Side-chain requirements for a minibinder against dephospho-CoA kinase

An exposed β-strand offers backbone hydrogen bonds to almost any strand that can line up with it, so a selective binder must also match the side chains around it. On dephospho-CoA kinase from Eubacteriales, those surroundings mixed aliphatic and aromatic groups with both acidic and basic ones.

Target sequence: MEGLFAKPIIDIDVVIRNYDNFQEVKSKLEIIGYHHEGDLGIKDREAFAYNENEKTEFMTHHLYVCPQSSQELKRHIAFRDYLRVHKEDRDKYSEIKLQAARNNPTDIDSYIEAKSPLINEIYGRIGL

Starting 67-residue minibinder: QTIFERAGIVPVYLKDGSVEIRRNGEVKAEIGASKDRRALRQAIFITQRLVLAPPDARIYVEKKEFN

Predicted starting complex, target first:
């Protein structure tokens, strides 16, 4: 696998009880090199970017802070849990990711679009 | 002894290949299984730093298999 998508991408979800805790969490994340990007249009999900200019020891990763009631968090966890116990769909998704990356090594929009049909089908099976 | 070990932070490797980050015996984070050893090592390192200065929060970490 070549290009930008050959590098590991790690998703981190930091789950807080509710937004009363958010400012403390934000401050602690800022101390270690993150900066808050807002919700980027998704309710109850606060995106954080890592400042690559200050820390080169971290790989590319995405960090989100979500309250326990976050619907986006529920979708992420349900999708993860579904794939963990449904080997056929897990294998199919792995193959689709490889094909999407091979066919779209530098075009992230096309890469995401190539995966969307299976992702939507799985959400339909979960009922989300 | 690392700064993580002095703080009681240890990774626990489970049979399914996932990793828990525990602090003084309490599970603080769950890291999904991955055959990508480089990604797993980095996920553990990043997560240990997050647990070291903990929010009142539970942490979930996955290699982006949905990427």
């Amino acid at each position: 696998m070549e290009g930008l998508f050959a590098k590991p991408i790690i998703d981190i979800d930091v789950v807080i009880r509710n937004y009363d805790n958010f400012q403390e969490v934000k401050s602690k994340l800022e101390i270690i090199g993150y900066h808050h990007e807002g919700d980027l249009g998704i309710k109850d999900r606060e995106a954080f970017a890592y400042n690559e200019n200050e820390k080169t020891e971290f790989m590319t990763h995405h960090l989100y802070v979500c309250p326990q009631s976050s619907q986006e968090l529920k979708r992420h966890i349900a999708f993860r849990d579904y794939l963990r116990v449904h080997k056929e769909d897990r294998d199919k998704y792995s193959e689709i990711k490889l094909q999407a990356a091979r066919n779209n090594p530098t075009d992230i929009d096309s890469y995401i679009e190539a995966k969307s049909p299976l992702i939507n089908e799985i959400y339909g099976r979960i009922g989300l | 002894q690392t700064i993580f070990e002095r703080a009681g932070i240890v990774p626990v490797y489970l049979k399914d290949g996932s990793v828990e980050i525990r602090r003084n015996g309490e599970v603080k984070a769950e890291i999904g299984a991955s055959k990508d050893r480089r990604a797993l090592r980095q996920a553990i390192f990043i997560t240990q730093r997050l647990v070291l200065a903990p929010p009142d929060a539970r942490i979930y970490v996955e290699k982006k298999e949905f990427n």

All structures and effects on binding were computed, and none was tested experimentally. In the starting model, the binder's fourth strand and the beginning of its C-terminal tail paired with target residues Ile9 to Val15, while its second helix lay against target Ile10, Ile12, Phe58 and Met59. Each round was compared with the parent, the best design up to that point.

1. Asp56→Thr was predicted to be tolerated, with no clear change in binding. In the loop before the fourth strand, the aspartate had formed a salt bridge with target Arg17 and a hydrogen bond with target Asn21, whereas threonine only grazed them. These polar contacts were apparently dispensable, or offset by new packing elsewhere. The starting design remained the parent.

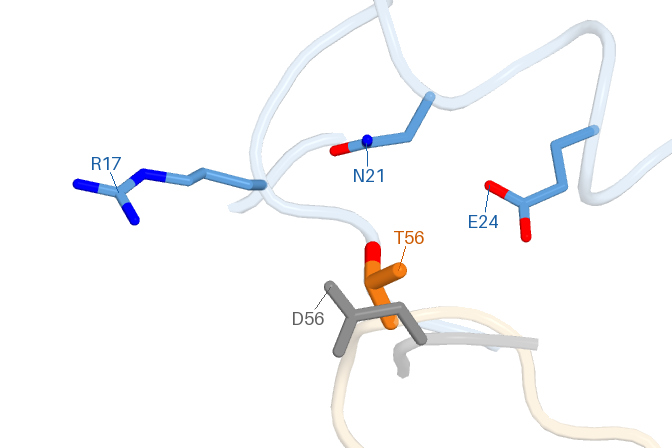
Asp56→Thr near target Arg17, Asn21 and Glu24, with the old side chain in gray, the new one in orange and target residues in blue. Throughout, dashed lines are the polar contacts of just the one model drawn; the text follows the consensus of the predictions, so the two can differ.

2. Lys64→Gly/Glu65→Leu was predicted to improve binding greatly. In the binder's tail, Glu65 had scarcely reached the target, but leucine packed against target Met1, Phe79 and Arg80 and made a backbone hydrogen bond to Tyr93. Position 64 exchanged its contacts with target Ile9 and Asp11, including a salt bridge, for a backbone bond to target Lys97. A flexible glycine may have helped the leucine bury its nonpolar surface, although neither substitution was tested alone. Both were carried forward.

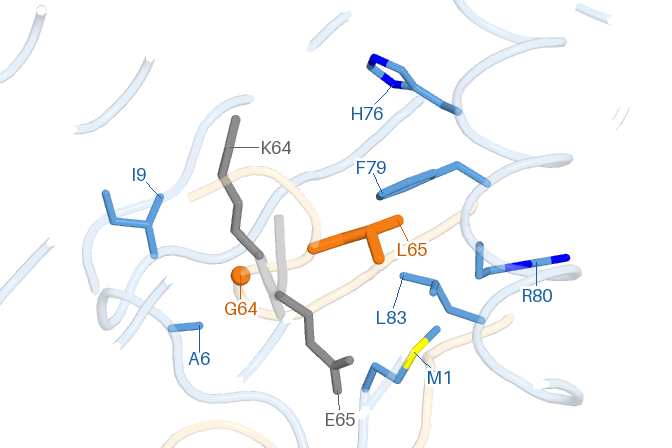
Lys64→Gly/Glu65→Leu with target Met1, Ile9, Phe79, Arg80 and Leu83.

3. Tyr60→Phe left predicted binding essentially unchanged, and the parent was retained. Either ring at this fourth-strand position rested on target Val15 and Ile77 while the backbone paired with target Asp13, suggesting that the hydroxyl contributed little.

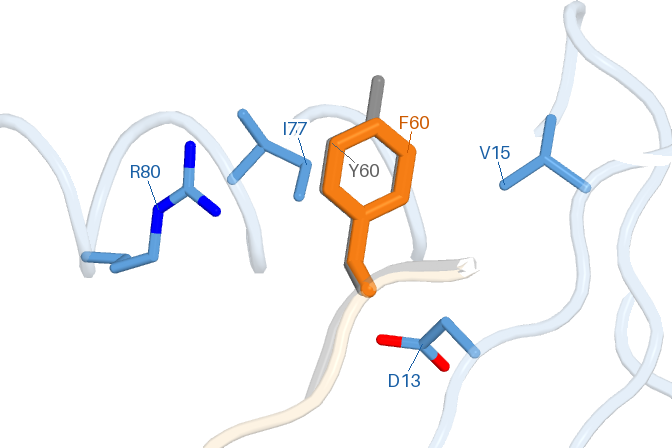
Tyr60→Phe beside target Asp13, Val15, Ile77 and Arg80.

4. Lys35→Tyr/Asn67→Glu underperformed in silico and was dropped. The binder's terminal asparagine had hydrogen-bonded to target Asp11, and glutamate put a negative charge beside that carboxylate. Repulsion plausibly outweighed new bonds to target His62 and Tyr111. However, binder loop residue 35 also traded packing on target Glu2 for a bond to the backbone of target Leu4, so the cause was not isolated.

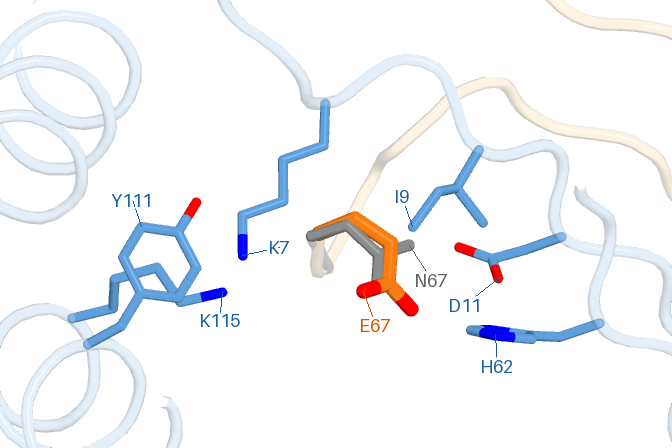
Asn67→Glu among target Ile9, Asp11, His62 and Tyr111.

5. Arg38→Glu/Asn67→Gln performed about as well as the parent in silico and was not adopted. Position 38, in the second helix, had no persistent target contact with either charge. Glutamine stayed against target Ile9 but lost the hydrogen bond to target Asp11, which suggested that losing this bond did not by itself explain round 4.

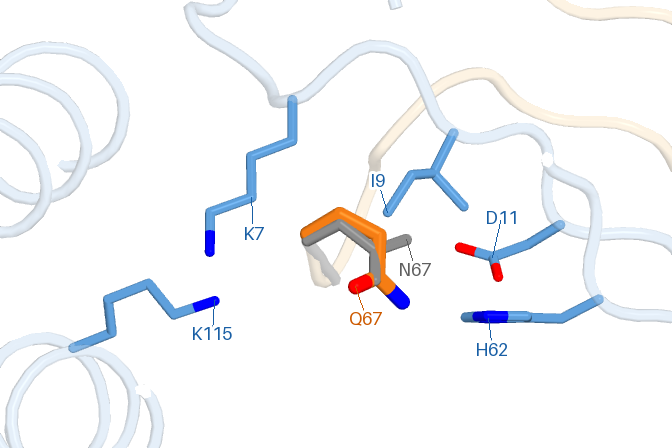
Asn67→Gln with target Lys7, Ile9, Asp11 and His62.

6. Ile46→Leu/Tyr60→Asp was predicted to be severely damaging and was rejected. Ile46 had seated the second helix on target Phe58 and His61, and Tyr60 had covered target Val15 and Ile77. Neither replacement held a stable contact, and the binder shifted on the target. A carboxylate likely suited that nonpolar patch poorly, but leucine's different branching could also have unsettled the helix.

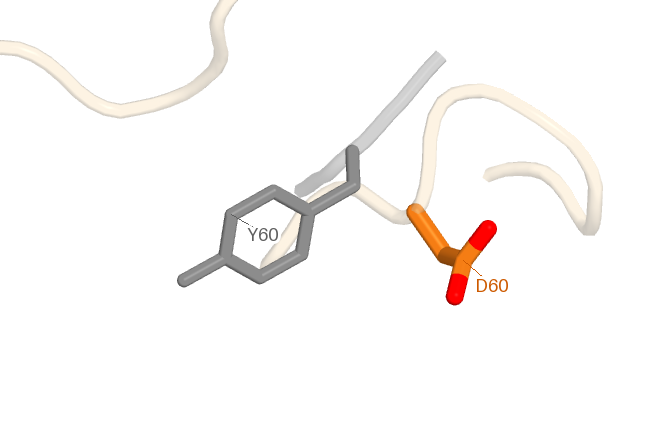
Tyr60→Asp, with the parent binder superimposed on the variant's pose.

7. Phe66→Asp was predicted to be tolerated, without displacing the parent. The tail phenylalanine had lain against target His76 and Phe79. Aspartate gave up the latter contact and approached the like charge of target Asp11, but its hydrogen bond to His76 and adjustments in neighboring tail residues may have compensated.

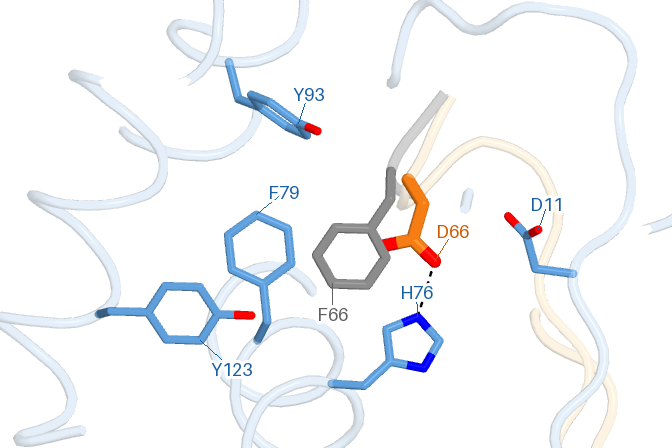
Phe66→Asp near target Asp11, His76 and Phe79.

8. Arg49→Glu/Glu62→Arg was predicted to impair binding sharply and was discarded. Helix position 49 lost its packing on target Phe58 and its bond to the backbone of target Ile32. In the fourth strand, Glu62 had formed a salt bridge with target Arg84, whereas arginine turned to target Asp11 and Asp13. The binder moved, and its Leu65 left target Phe79. The new salt bridges apparently could not repay the disturbance caused by one or both charge reversals.

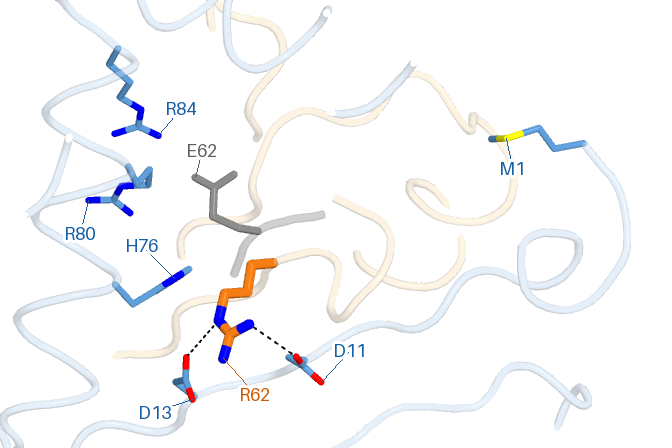
Glu62→Arg among target Asp11, Asp13, His76, Arg80 and Arg84.

9. Arg58→Ile/Glu62→Trp underperformed the parent in silico and was set aside. Strand position 58 kept its backbone pairing with target Val15. Tryptophan spread across target Asp11, Asp13, His76, Ile77 and Arg80, but lacked the glutamate's salt bridge to target Arg84. The missing charge was the likelier cause, and broader packing did not appear to replace it.

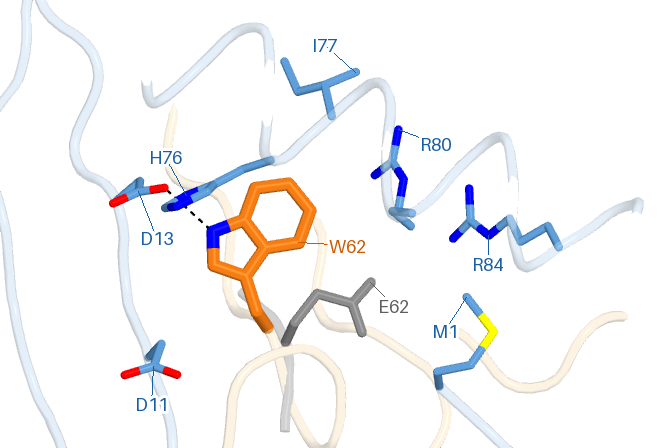
Glu62→Trp with target Asp13, His76, Ile77, Arg80 and Arg84.

10. The predicted effect of Lys35→Asp/Leu65→Tyr was neutral, so the parent stood. Tyrosine preserved the leucine's packing on target Met1 and Arg80, though not on Phe79, while the loop aspartate bonded to the backbone of target Gly3. Binder position 65 thus seemed able to accept an aromatic ring as well as an aliphatic group.

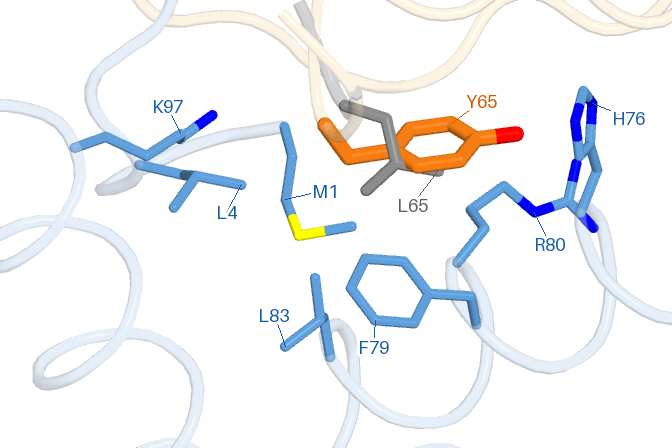
Leu65→Tyr beside target Met1, Phe79, Arg80 and Leu83.

11. Asp56→Glu/Glu62→Thr was predicted to be damaging and was not kept. Loop position 56 made only glancing contacts before and after. Threonine maintained the strand pairing with target Asp11 and the packing on Arg80, but lost the salt bridge to target Arg84 and a bond to the backbone of target Met1. With rounds 8 and 9, this pointed to a preference for glutamate at position 62, although each test included a second substitution.

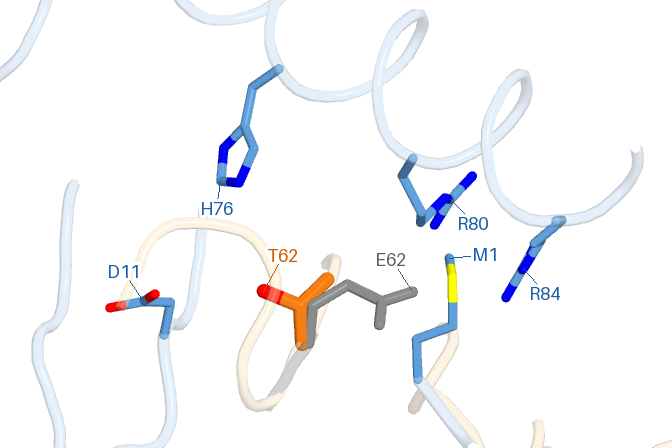
Glu62→Thr near target Met1, Asp11, Arg80 and Arg84.

12. Gln42→Met/Lys63→Leu roughly matched the parent in silico and was not carried forward. In the second helix, methionine gave up the glutamine's hydrogen bonds to the backbone of target Glu57 and Met59 and added packing on target Ile10. At the end of the fourth strand, leucine also reached Ile10, losing a backbone bond to target Met1. Nonpolar gains may have balanced polar losses.

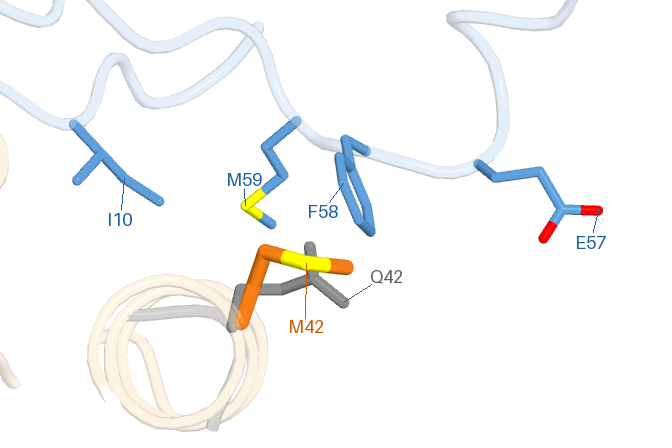
Gln42→Met with target Ile10, Glu57, Phe58 and Met59.

13. Arg49→Lys/Phe66→Arg was predicted to be tolerated but offered no advantage, leaving the parent in place. Lysine still lay on target Phe58 and formed a salt bridge with target Glu57. The tail arginine lost the ring's contact with target Phe79 and paired with target Asp11 and Asp13, a gain possibly offset by its closeness to target Arg45.

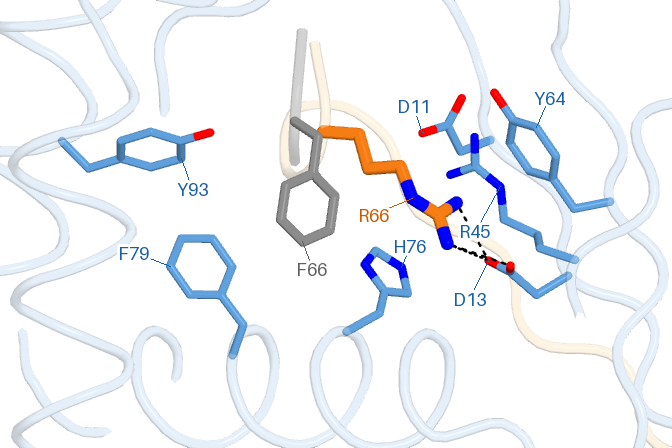
Phe66→Arg among target Asp11, Asp13, Arg45, Tyr64 and His76.

14. Lys63→Ile outperformed the parent in silico and replaced it. The backbone bond to target Met1 disappeared, and isoleucine only brushed target Ile9 and Ile10, so its own contacts did not explain the gain. Binder Glu62 recovered a salt bridge with target Arg80, but that had also happened with leucine in round 12. The β-branched isoleucine may have better supported the strand conformation, or the partner substitution in that round may have masked a similar benefit.

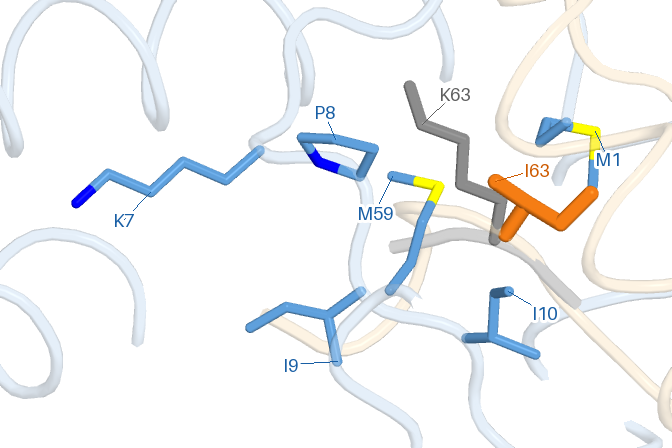
Lys63→Ile near target Met1, Pro8, Ile9 and Ile10.

15. Arg38→Lys made no appreciable difference to predicted binding and was not retained. In this parent the helix arginine formed a salt bridge with target Glu57, which lysine, having the same charge, reproduced.

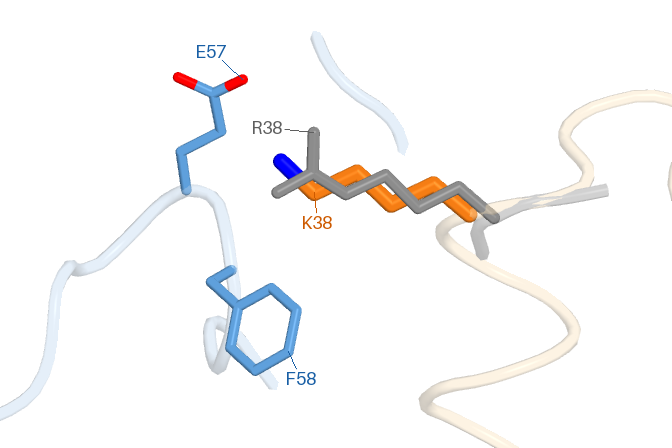
Arg38→Lys beside target Glu57 and Phe58.

16. Gln48→Lys/Tyr60→Ile was predicted to be neutral, and the parent was unchanged. Helix position 48 had no lasting target contact in either form. Isoleucine lost the tyrosine's contact with target Val15 but kept the packing on Ile77 and the backbone pairing with Asp13, implying that a smaller hydrophobic group could suffice here.

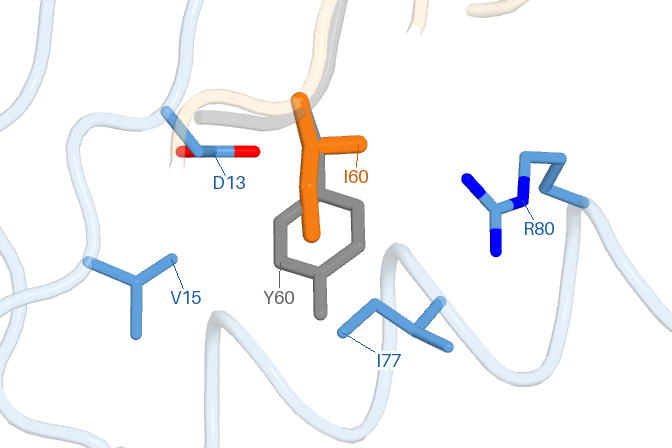
Tyr60→Ile with target Asp13, Val15 and Ile77.

17. Pro54→Leu/Asp56→Asn was predicted to be advantageous, and both substitutions were carried forward. In the loop after the second helix, proline had offered a backbone hydrogen bond to target Lys28. Leucine instead nestled among target Val14, Val25, Lys28 and Leu29, and the adjacent binder Ala53 gained contact with target Ile32. Position 56 went from marginal contacts to no stable ones. Filling this largely aliphatic patch probably supplied the benefit, although the leucine was not tested separately.

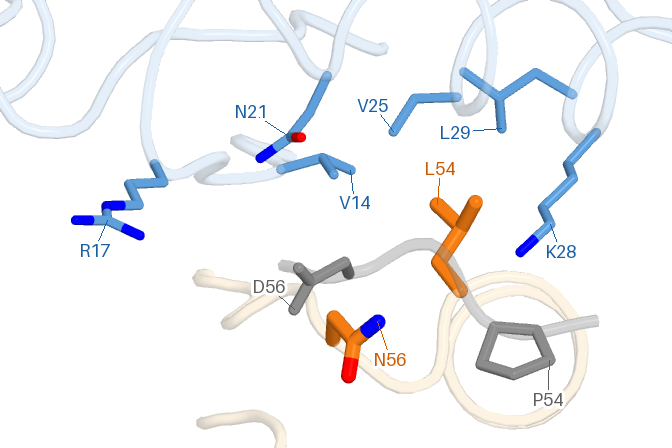
Pro54→Leu/Asp56→Asn with target Val14, Asn21, Val25, Lys28 and Leu29.

18. Gly32→Ser/Arg49→Leu was on a par with the parent in silico and was not adopted. The loop serine hydrogen-bonded to target Arg84, which lost its salt bridge with binder Glu62. Leucine kept neither of the helix arginine's contacts, with target Ile32 and Phe58. Either those contacts mattered little or the serine compensated for them.

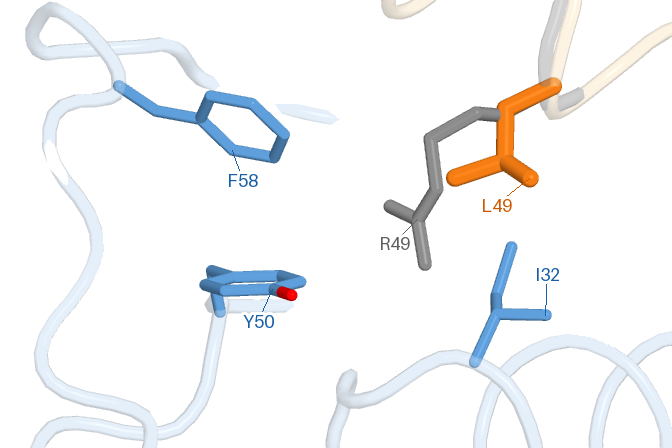
Arg49→Leu near target Ile32, Tyr50 and Phe58.

The best design overall was the variant from round 17, which combined Pro54→Leu/Asp56→Asn/Lys63→Ile/Lys64→Gly/Glu65→Leu. It outperformed the starting design in silico by a wide margin, and its interface was modeled with confidence.

Final sequence: QTIFERAGIVPVYLKDGSVEIRRNGEVKAEIGASKDRRALRQAIFITQRLVLALPNARIYVEIGLFN

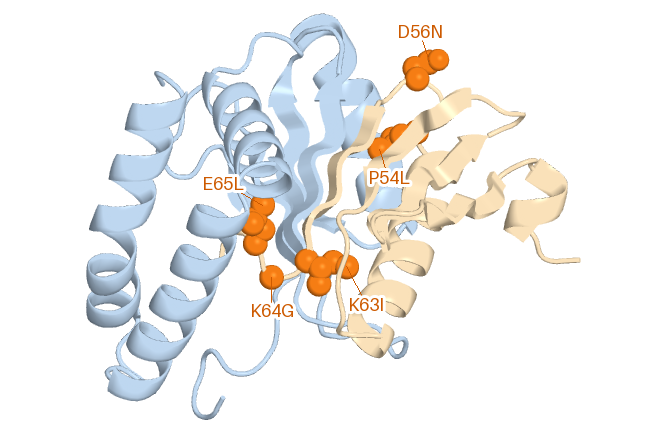
The whole final complex, with the target in pale blue, the binder in pale orange and the side chains that differ from the start as orange spheres.

Taken together, the predictions favored a binder that paired residues 58 to 64 with target Ile9 to Val15 and placed hydrophobic side chains beyond both ends of that segment. Leucine at binder position 54 suited the patch around target Val25 and Leu29, and leucine or tyrosine at 65, following Gly64, suited the surface near target Arg80. Within the binder's strand, they favored an aromatic or aliphatic residue at 60, glutamate at 62 facing target Arg80 and Arg84, and isoleucine at 63. The second helix completed the modeled interface, with binder Gln42 on target Met59 and binder Phe45, Ile46 and Leu50 covering target Phe58, His61, Ile12 and Leu63. Binder positions 38, 56 and 66 accepted varied chemistry.

The predictions argued against replacing binder Glu62, placing an acid at position 67 beside target Asp11, and combining aspartate at 60 with leucine at 46, although each of these cautions rested on paired substitutions.